Designing a helical minibinder against a DUF2147 protein

The target was a DUF2147 domain-containing protein from Paraburkholderia, possibly just one domain of it. Its site was a face of beta strands bordered by loops, with a greasy middle and polar edges.

Target sequence: MRRFALPFIATLYCATFSISSFAATSPEAIAGVWSCSGVDEHAGKFTEREVIRLVPGYHDAHSASFNATGTIAGDATYSGEGMVTDGIVVANFISTSDQTDHGILMGKIDPGTPIKMKGRYFETQQSKPNRGTETCTRTGD

The starting binder, 67 residues long, laid two helices across that face: SRRSKRRELRELFEELSELAEELFELFEEYMSSKDPEERRALKREIERVYREFRRILREFRRVAKQM

Predicted structure:
Amino acid sequence: MRRFALPFIATLYCATFSISSFAATSPEAIAGVWSCSGVDEHAGKFTEREVIRLVPGYHDAHSASFNATGTIAGDATYSGEGMVTDGIVVANFISTSDQTDHGILMGKIDPGTPIKMKGRYFETQQSKPNRGTETCTRTGD
Amino acid sequence: SRRSKRRELRELFEELSELAEELFELFEEYMSSKDPEERRALKREIERVYREFRRILREFRRVAKQM
């Protein structure tokens, strides 16, 4: 009967290799200031500043709940609410000046320094449907 | 019961993700349709699924608070 000679070495090597990638996707890291740029079917290229705050309450190692505010080109503002789980972001948003203007965003966190997010969205604007994409970089706390 | 609530939270998030994907698909159909009756029906369905998405999001928050 053959015995396994080196289980210790393989286990230690696997543990060290896996640790760093998991830590880069902590759900609490979504909180902070984000600088976004994107393409909107109606408006074309745009920039947006988003501030994301964690909702008070339980957060676990995989997910967090958040509220967001966004300012497009310093004028239009949006209010959002959402979740992030294992780097996947799902949120709804609504214009603060026109409550018939609302939509959904789905995004994926790209771990790194700085942390980034790439997302797609759609929205309605009083029967003027719209869609776009955005790429965001976390620039501050 | 924390193990059971973590399973519930995972299931709720999976449902949120599925509802969001459904909304994107309905929206694509709405954008490509030229039939006024079809467009009205798609818009009603989009709003229905959007309300369900918000309901599930609130349920997720409620369950998470109990942990």
């Amino acid at each position: 009967m053959r015995r396994f000679a080196l289980p210790f070495i393989a286990t230690l090597y696997c543990a060290t290799f896996s640790i760093s990638s998991f830590a880069a996707t902590s759900p609490e890291a979504i909180a902070g200031v984000w600088s976004c740029s994107g393409v909107d079917e109606h408006a074309g290229k745009f920039t947006e500043r988003e501030v994301i705050r964690l909702v008070p309450g339980y957060h676990d190692a995989h997910s967090a709940s958040f509220n967001a505010t966004g300012t497009i080109a310093g004028d239009a503002t949006y209010s959002g609410e959402g979740m992030v789980t294992d780097g996947i972001v799902v949120a709804n948003f609504i214009s603060t000046s026109d409550q018939t203007d609302h939509g959904i965003l789905m995004g994926k966190i790209d771990p790194g320094t700085p942390i980034k997010m790439k997302g797609r969205y759609f929205e309605t604007q009083q029967s003027k449907p719209n869609r776009g994409t955005e790429t965001c970089t976390r620039t501050g706390d | 019961s924390r193990r059971s609530k973590r399973r519930e939270l995972r299931e709720l998030f999976e449902e949120l993700s599925e509802l969001a994907e459904e909304l994107f698909e309905l929206f694509e159909e709405y954008m490509s349709s030229k039939d006024p009756e079809e467009r009205r029906a798609l818009k009603r369905e989009i709003e229905r699924v959007y309300r369900e998405f918000r309901r599930i999001l609130r349920e997720f928050r409620r369950v998470a608070k109990q942990m």

All structures and binding effects here were computed, and none has been tested by experiment. Each design added swaps to the current lead, the best binder so far, and was compared with it.

The first design carried S17V/E28D in the first helix, and its predicted engagement with the target intensified. Serine had only grazed the target, whereas valine rested on target M106, a plausible gain from pairing nonpolar side chains. The shorter D28 kept the salt bridge to target R131. Neither swap could be credited alone, and both entered the current lead.

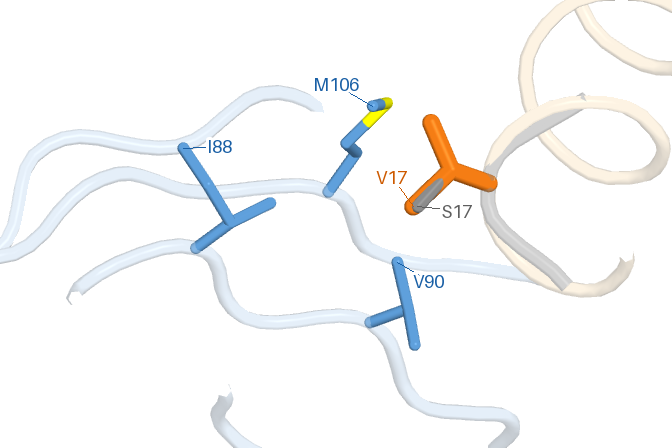
S17V beside target I88, V90 and M106, with the old side chain gray, the new one orange and target residues blue. These views use one predicted model apiece and draw its polar contacts as dashes; some don't hold up in repeat predictions, and the text doesn't count them.

R61F, in the second helix, appeared detrimental to predicted binding. Arginine had hydrogen-bonded to target S65, N67 and the F66 backbone, and formed a salt bridge with E81. Phenylalanine lay against the same region but could make none of those bonds, which probably explained the loss. The swap was dropped.

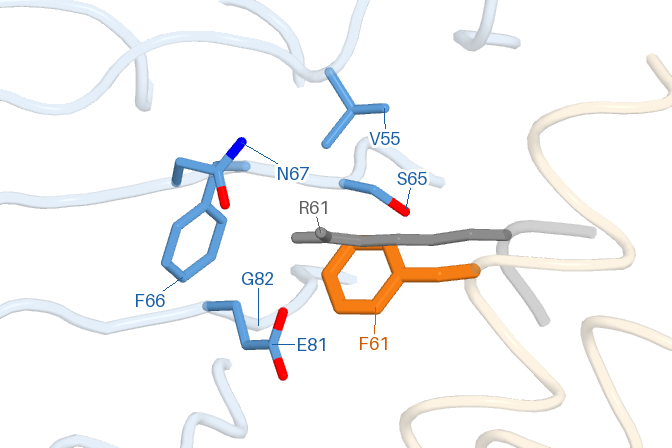
R61F with target V55, S65, F66, N67, E81 and G82.

With I46L, the binder was predicted to grip the target better. In the second helix, isoleucine had just brushed target T124, while leucine settled against target F122. Moving the branch farther from the backbone apparently let the same atoms reach that ring. L46 joined the current lead.

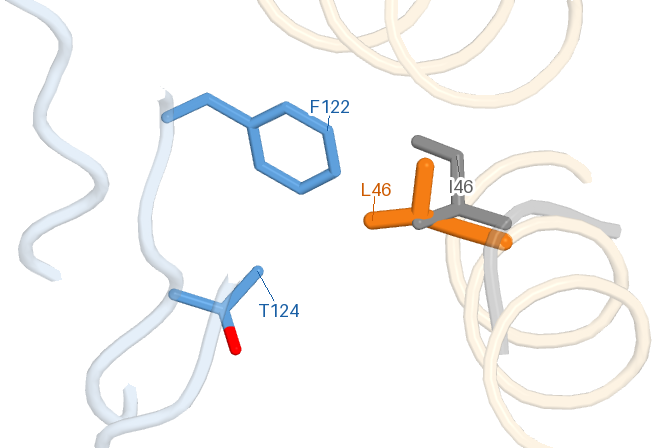
I46L with target F122 and T124.

After F13L/F24V/Y50L, the binder was expected to bind far less readily. Of their former target partners, position 13 kept only T85, position 24 only F122, and position 50 only I104, also losing a hydrogen bond to the F93 backbone. Three smaller side chains presumably left the sheet poorly covered, though their shares of the damage were unknown. None was kept.

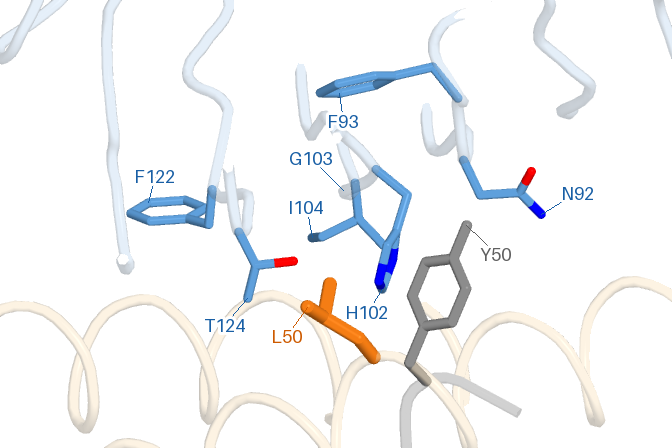
Y50L with target N92, F93, H102, G103, I104, F122 and T124.

The F13W/L16F/L46I variant's predicted engagement faded, and it was set aside. W13 kept phenylalanine's target partners, and F16 reached target M83 as well as V90, but I46 lost target F122. Undoing the helpful leucine was a reasonable suspect, although the bulkier rings might also have fitted less well.

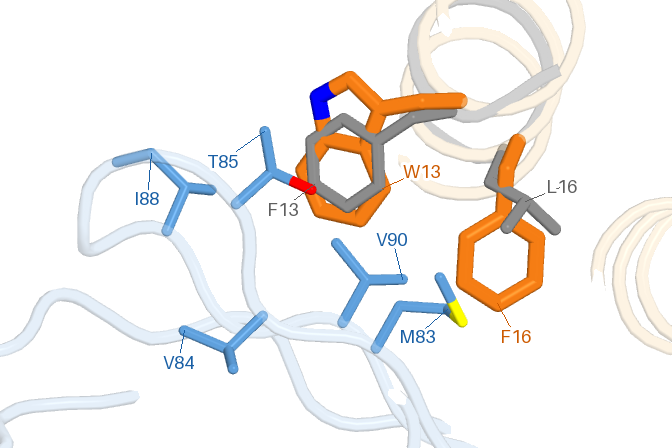
F13W and L16F with target M83, V84, T85, I88 and V90.

Y50S/F53Y appeared highly detrimental in the model and was discarded. Serine made no lasting contact where tyrosine had spanned target N92, H102, G103 and I104, suggesting it was too short. Y53 stayed on target V90, N92 and I104 but lost A91, and its hydroxyl may have suited that largely greasy patch poorly.

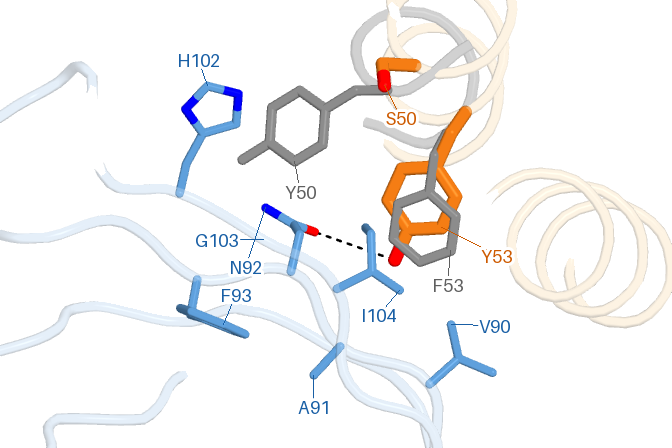
Y50S and F53Y with target V90, A91, N92, F93, H102, G103 and I104.

With R6I/R61F, the modelled grip was worse, so the current lead stood. Position 6, early in the first helix, hardly met the target as either residue. F61 again gave up arginine's hydrogen bonds and its salt bridge to target E81, which seemed the likelier cause.

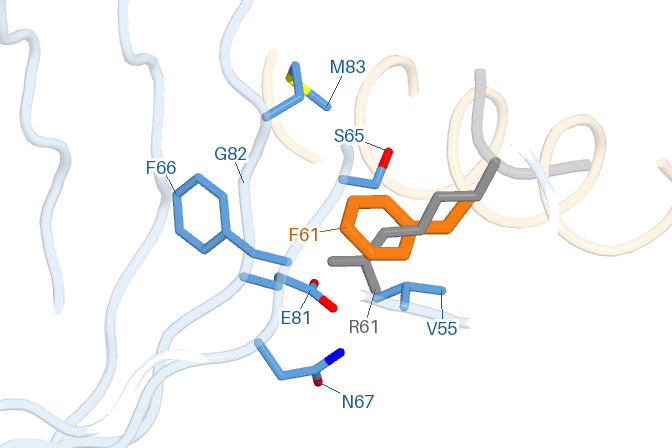
R61F with target S65, F66, N67, E81, G82 and M83.

Given R61F alone, now alongside L46, the binder was predicted to bind less readily. The ring sat on target S65, E81 and G82, and binder R54 also lost its salt bridge to E81. Nonpolar contact again seemed a poor trade at this polar edge, and R61 stayed.

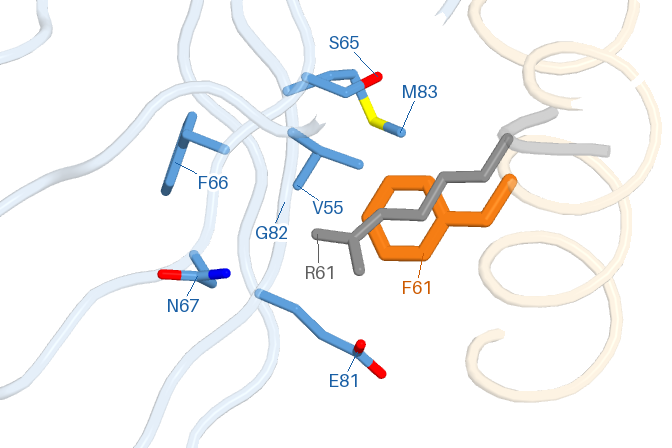
R61F with target V55, S65, F66, N67, E81 and G82.

The F13I/L46Q/F53M variant's computed engagement fell sharply. I13 no longer reached target I88 or V90, Q46 left target F122, and M53 kept only target I104. All three swaps thinned the nonpolar contact, probably a combined cost, and all were rejected.

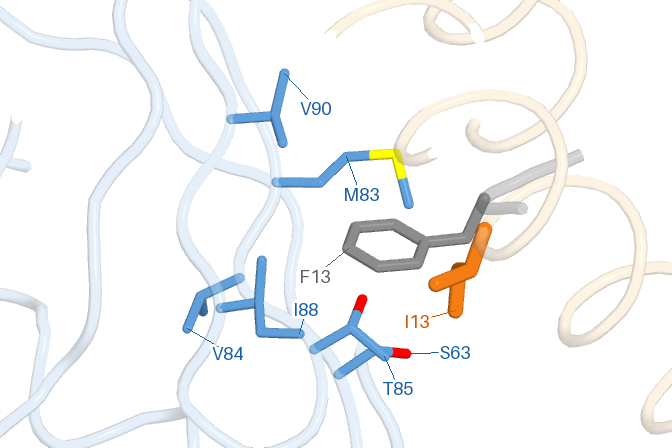
F13I with target M83, V84, T85, I88 and V90.

F27H/E47D looked unfavorable for predicted binding and was dropped. In the first helix, histidine kept target F122, P129 and N130 but lost R131. In the second, the shorter D47 lost glutamate's hydrogen bond to target H102. Either loss could have mattered.

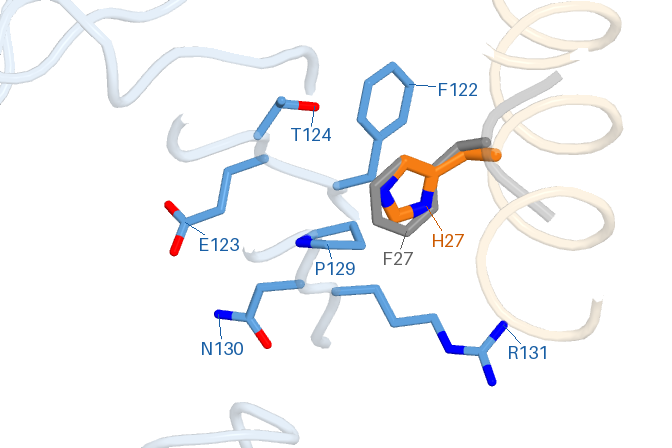
F27H with target F122, P129, N130 and R131.

With A64S, late in the second helix, the predicted grip was about the same. Alanine had leaned on target Y58, while serine hydrogen-bonded to its backbone. Such a bond often only replaces one to water, which may be why nothing was gained. The current lead kept A64.

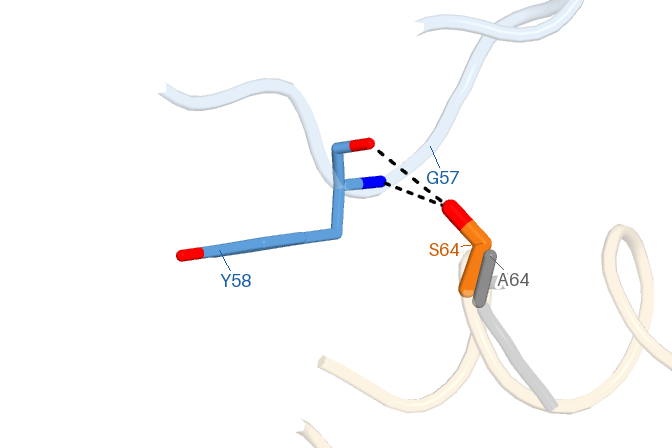
A64S with target G57 and Y58.

Carrying Y50M/L57K/F60L, the binder was expected to bind much less readily. M50 touched target I104 and F122 but lost H102, G103 and the F93 hydrogen bond. K57 bonded to target E81 and N92 while leaving G82 and M83, and L60 lost target Y58. The new polar bonds apparently could not repay these losses, and the design was abandoned.

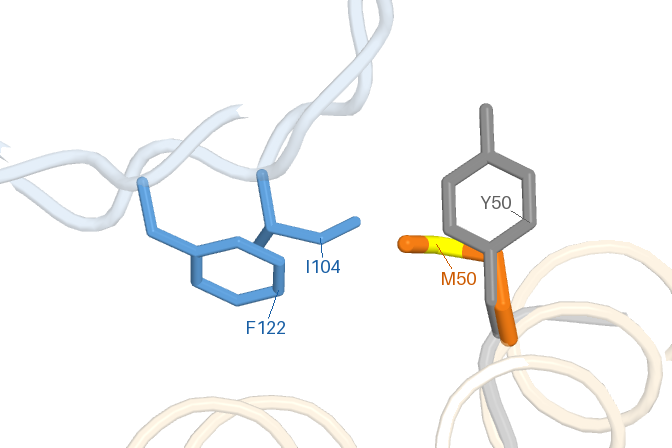
Y50M with target I104 and F122, the old binder laid onto the new pose.

The R2L/E47R/F60Y variant's predicted engagement strengthened, which the swapped residues' contacts did not explain. Position 2 stayed off the target, R47 gave up the bond to target H102, and Y60 kept target M83 but lost Y58. Elsewhere, binder R6 reached target Y58 and binder R10 paired with target D86, so a shift in seating may have helped, even though L46 slipped off target F122. All three swaps entered the current lead.

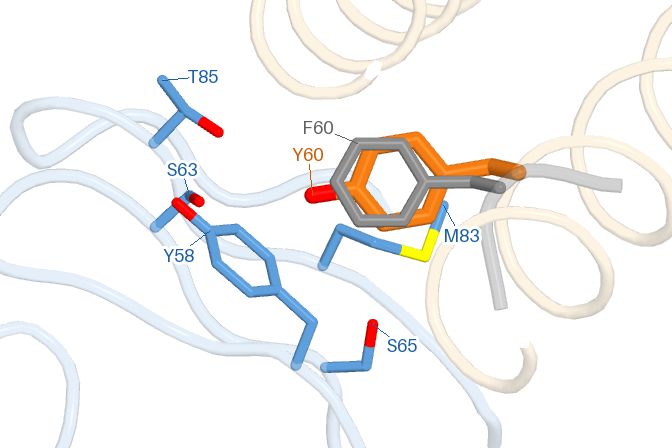
F60Y with target Y58, S63, S65, M83 and T85.

F53A appeared severely detrimental to computed binding. Phenylalanine had covered target V90 and I104, whereas alanine scarcely reached I104. This lone swap suggested that the ring filled an important hydrophobic space under the second helix, and F53 was retained.

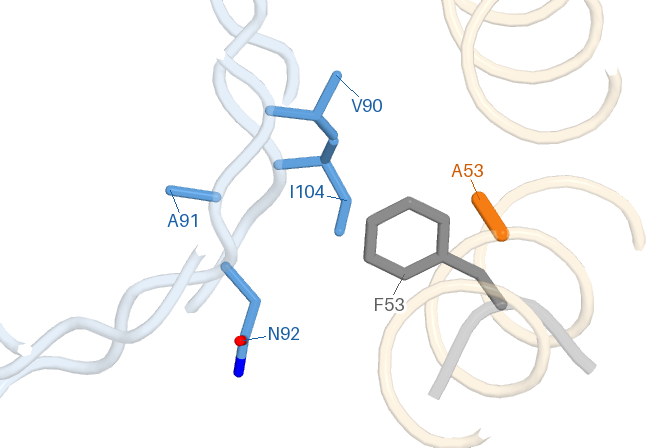
F53A with target V90, A91, N92 and I104.

With L16G/F24L, the binder's expected grip weakened. Glycine all but lost target M83 and may have loosened the first helix. L24 kept target I104 and M106 but no longer reached R120, Y121 or F122. Neither swap was kept.

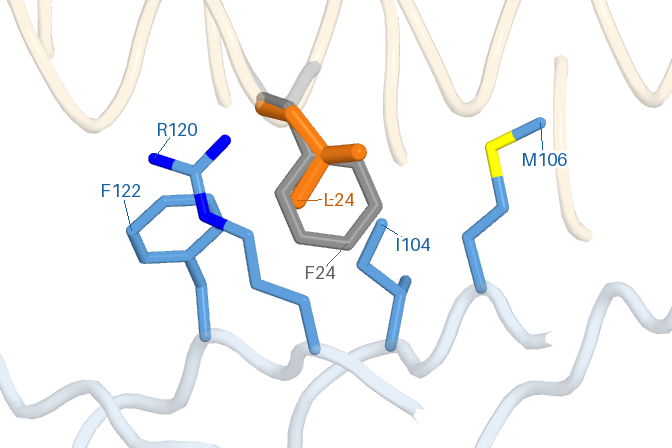
F24L with target I104, M106, R120 and F122, the old binder laid onto the new pose.

After F24W, the binder was predicted to bind less readily, and the swap was rejected. Tryptophan kept target R120, Y121 and F122 and reached R131, but left I104 and M106. The larger ring seemed unable to occupy the same greasy spot.

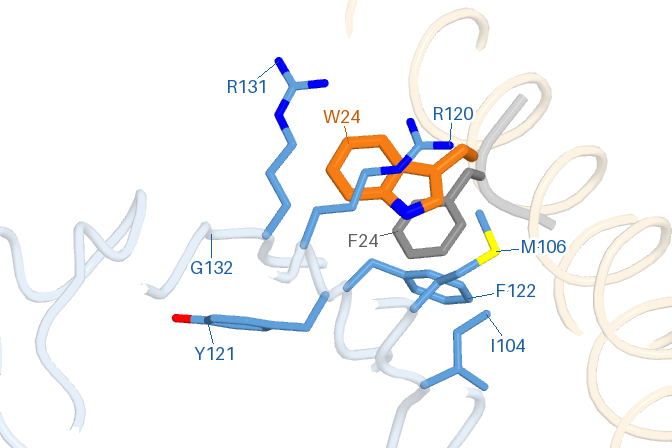
F24W with target I104, M106, R120, Y121, F122 and R131.

The F24I variant's modelled engagement dropped steeply. Isoleucine held only target M106 and F122, losing I104, R120 and Y121. With smaller and larger replacements both faring worse, phenylalanine's size and flat shape seemed the best match, and it stayed.

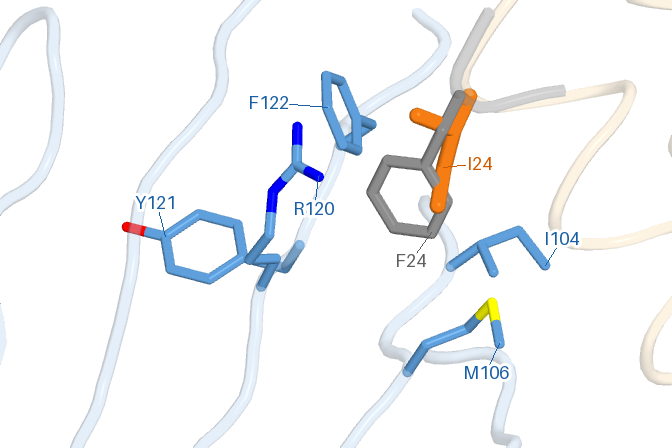
F24I with target I104, M106, R120, Y121 and F122.

E21L/D28V appeared very harmful to predicted binding and was discarded. L21 rested on target M106 just as glutamate had, while V28 traded the salt bridge with target R131 for contact with F122. The lost charge pair was a likely contributor, although removing two acids also made the binder more positive near the target's arginines.

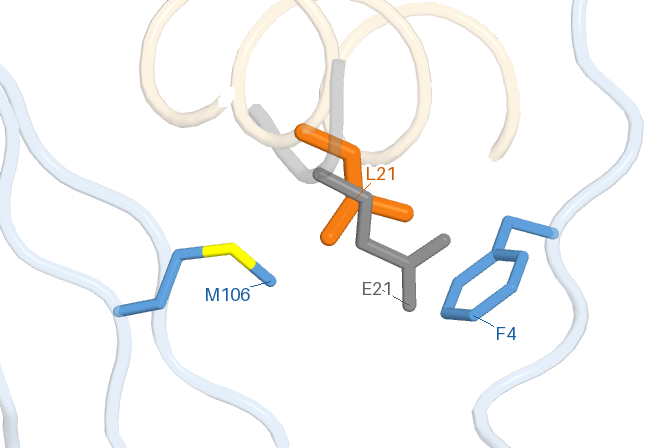
E21L with target F4 and M106.

With R6I/M31D/Y50E, the binder was predicted to grip better. I6 stayed against target Y58 without arginine's hydrogen bond. D31 exchanged nonpolar contact with target P129 and R131 for a salt bridge to R131, despite lying near the like-charged target E41. E50 left target N92 and I104 but hydrogen-bonded to H102 and the G103 backbone and touched F122. Glutamate may have combined the reach serine lacked with the polar tip that leucine and methionine lacked, though no swap was isolated. All three were carried forward.

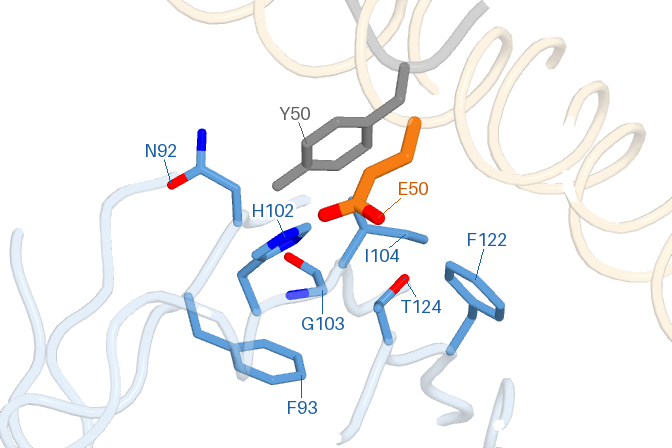
Y50E with target N92, H102, G103, I104 and F122.

That design was the best overall, with a confidently modelled interface and far better predicted binding than the start. It carried R2L/R6I/S17V/E28D/M31D/I46L/E47R/Y50E/F60Y.

Final sequence: SLRSKIRELRELFEELVELAEELFELFDEYDSSKDPEERRALKRELRRVEREFRRILREYRRVAKQM

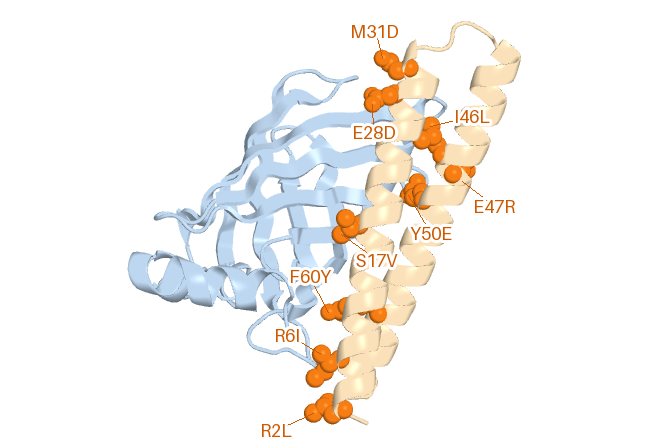
The whole final complex, with the target pale blue, the binder pale orange and side chains differing from the start as orange spheres.

For this target, the predictions favored a well-fitted hydrophobic core. The clearest cases were binder F24, over target I104, M106, R120 and Y121, and binder F53, over target V90 and I104. Leucine beat isoleucine at position 46, beside target F122. Binder F13, on target M83, I88 and V90, and binder F27, on target F122 and the P129 to R131 stretch, also looked worth keeping, though they were changed only alongside other positions.

Around that core, the predictions favored matched polar side chains: arginine at 61 for target E81 and its neighbors, an acid at 28 and perhaps 31 for target R131, and a long side chain with a polar tip at 50 for target H102. Binder positions 2, 47 and 64 seemed more forgiving. The changes to avoid, by these predictions, were shrinking the core rings, enlarging F24, and replacing the charges at 61 or, less certainly, 28 with greasy side chains.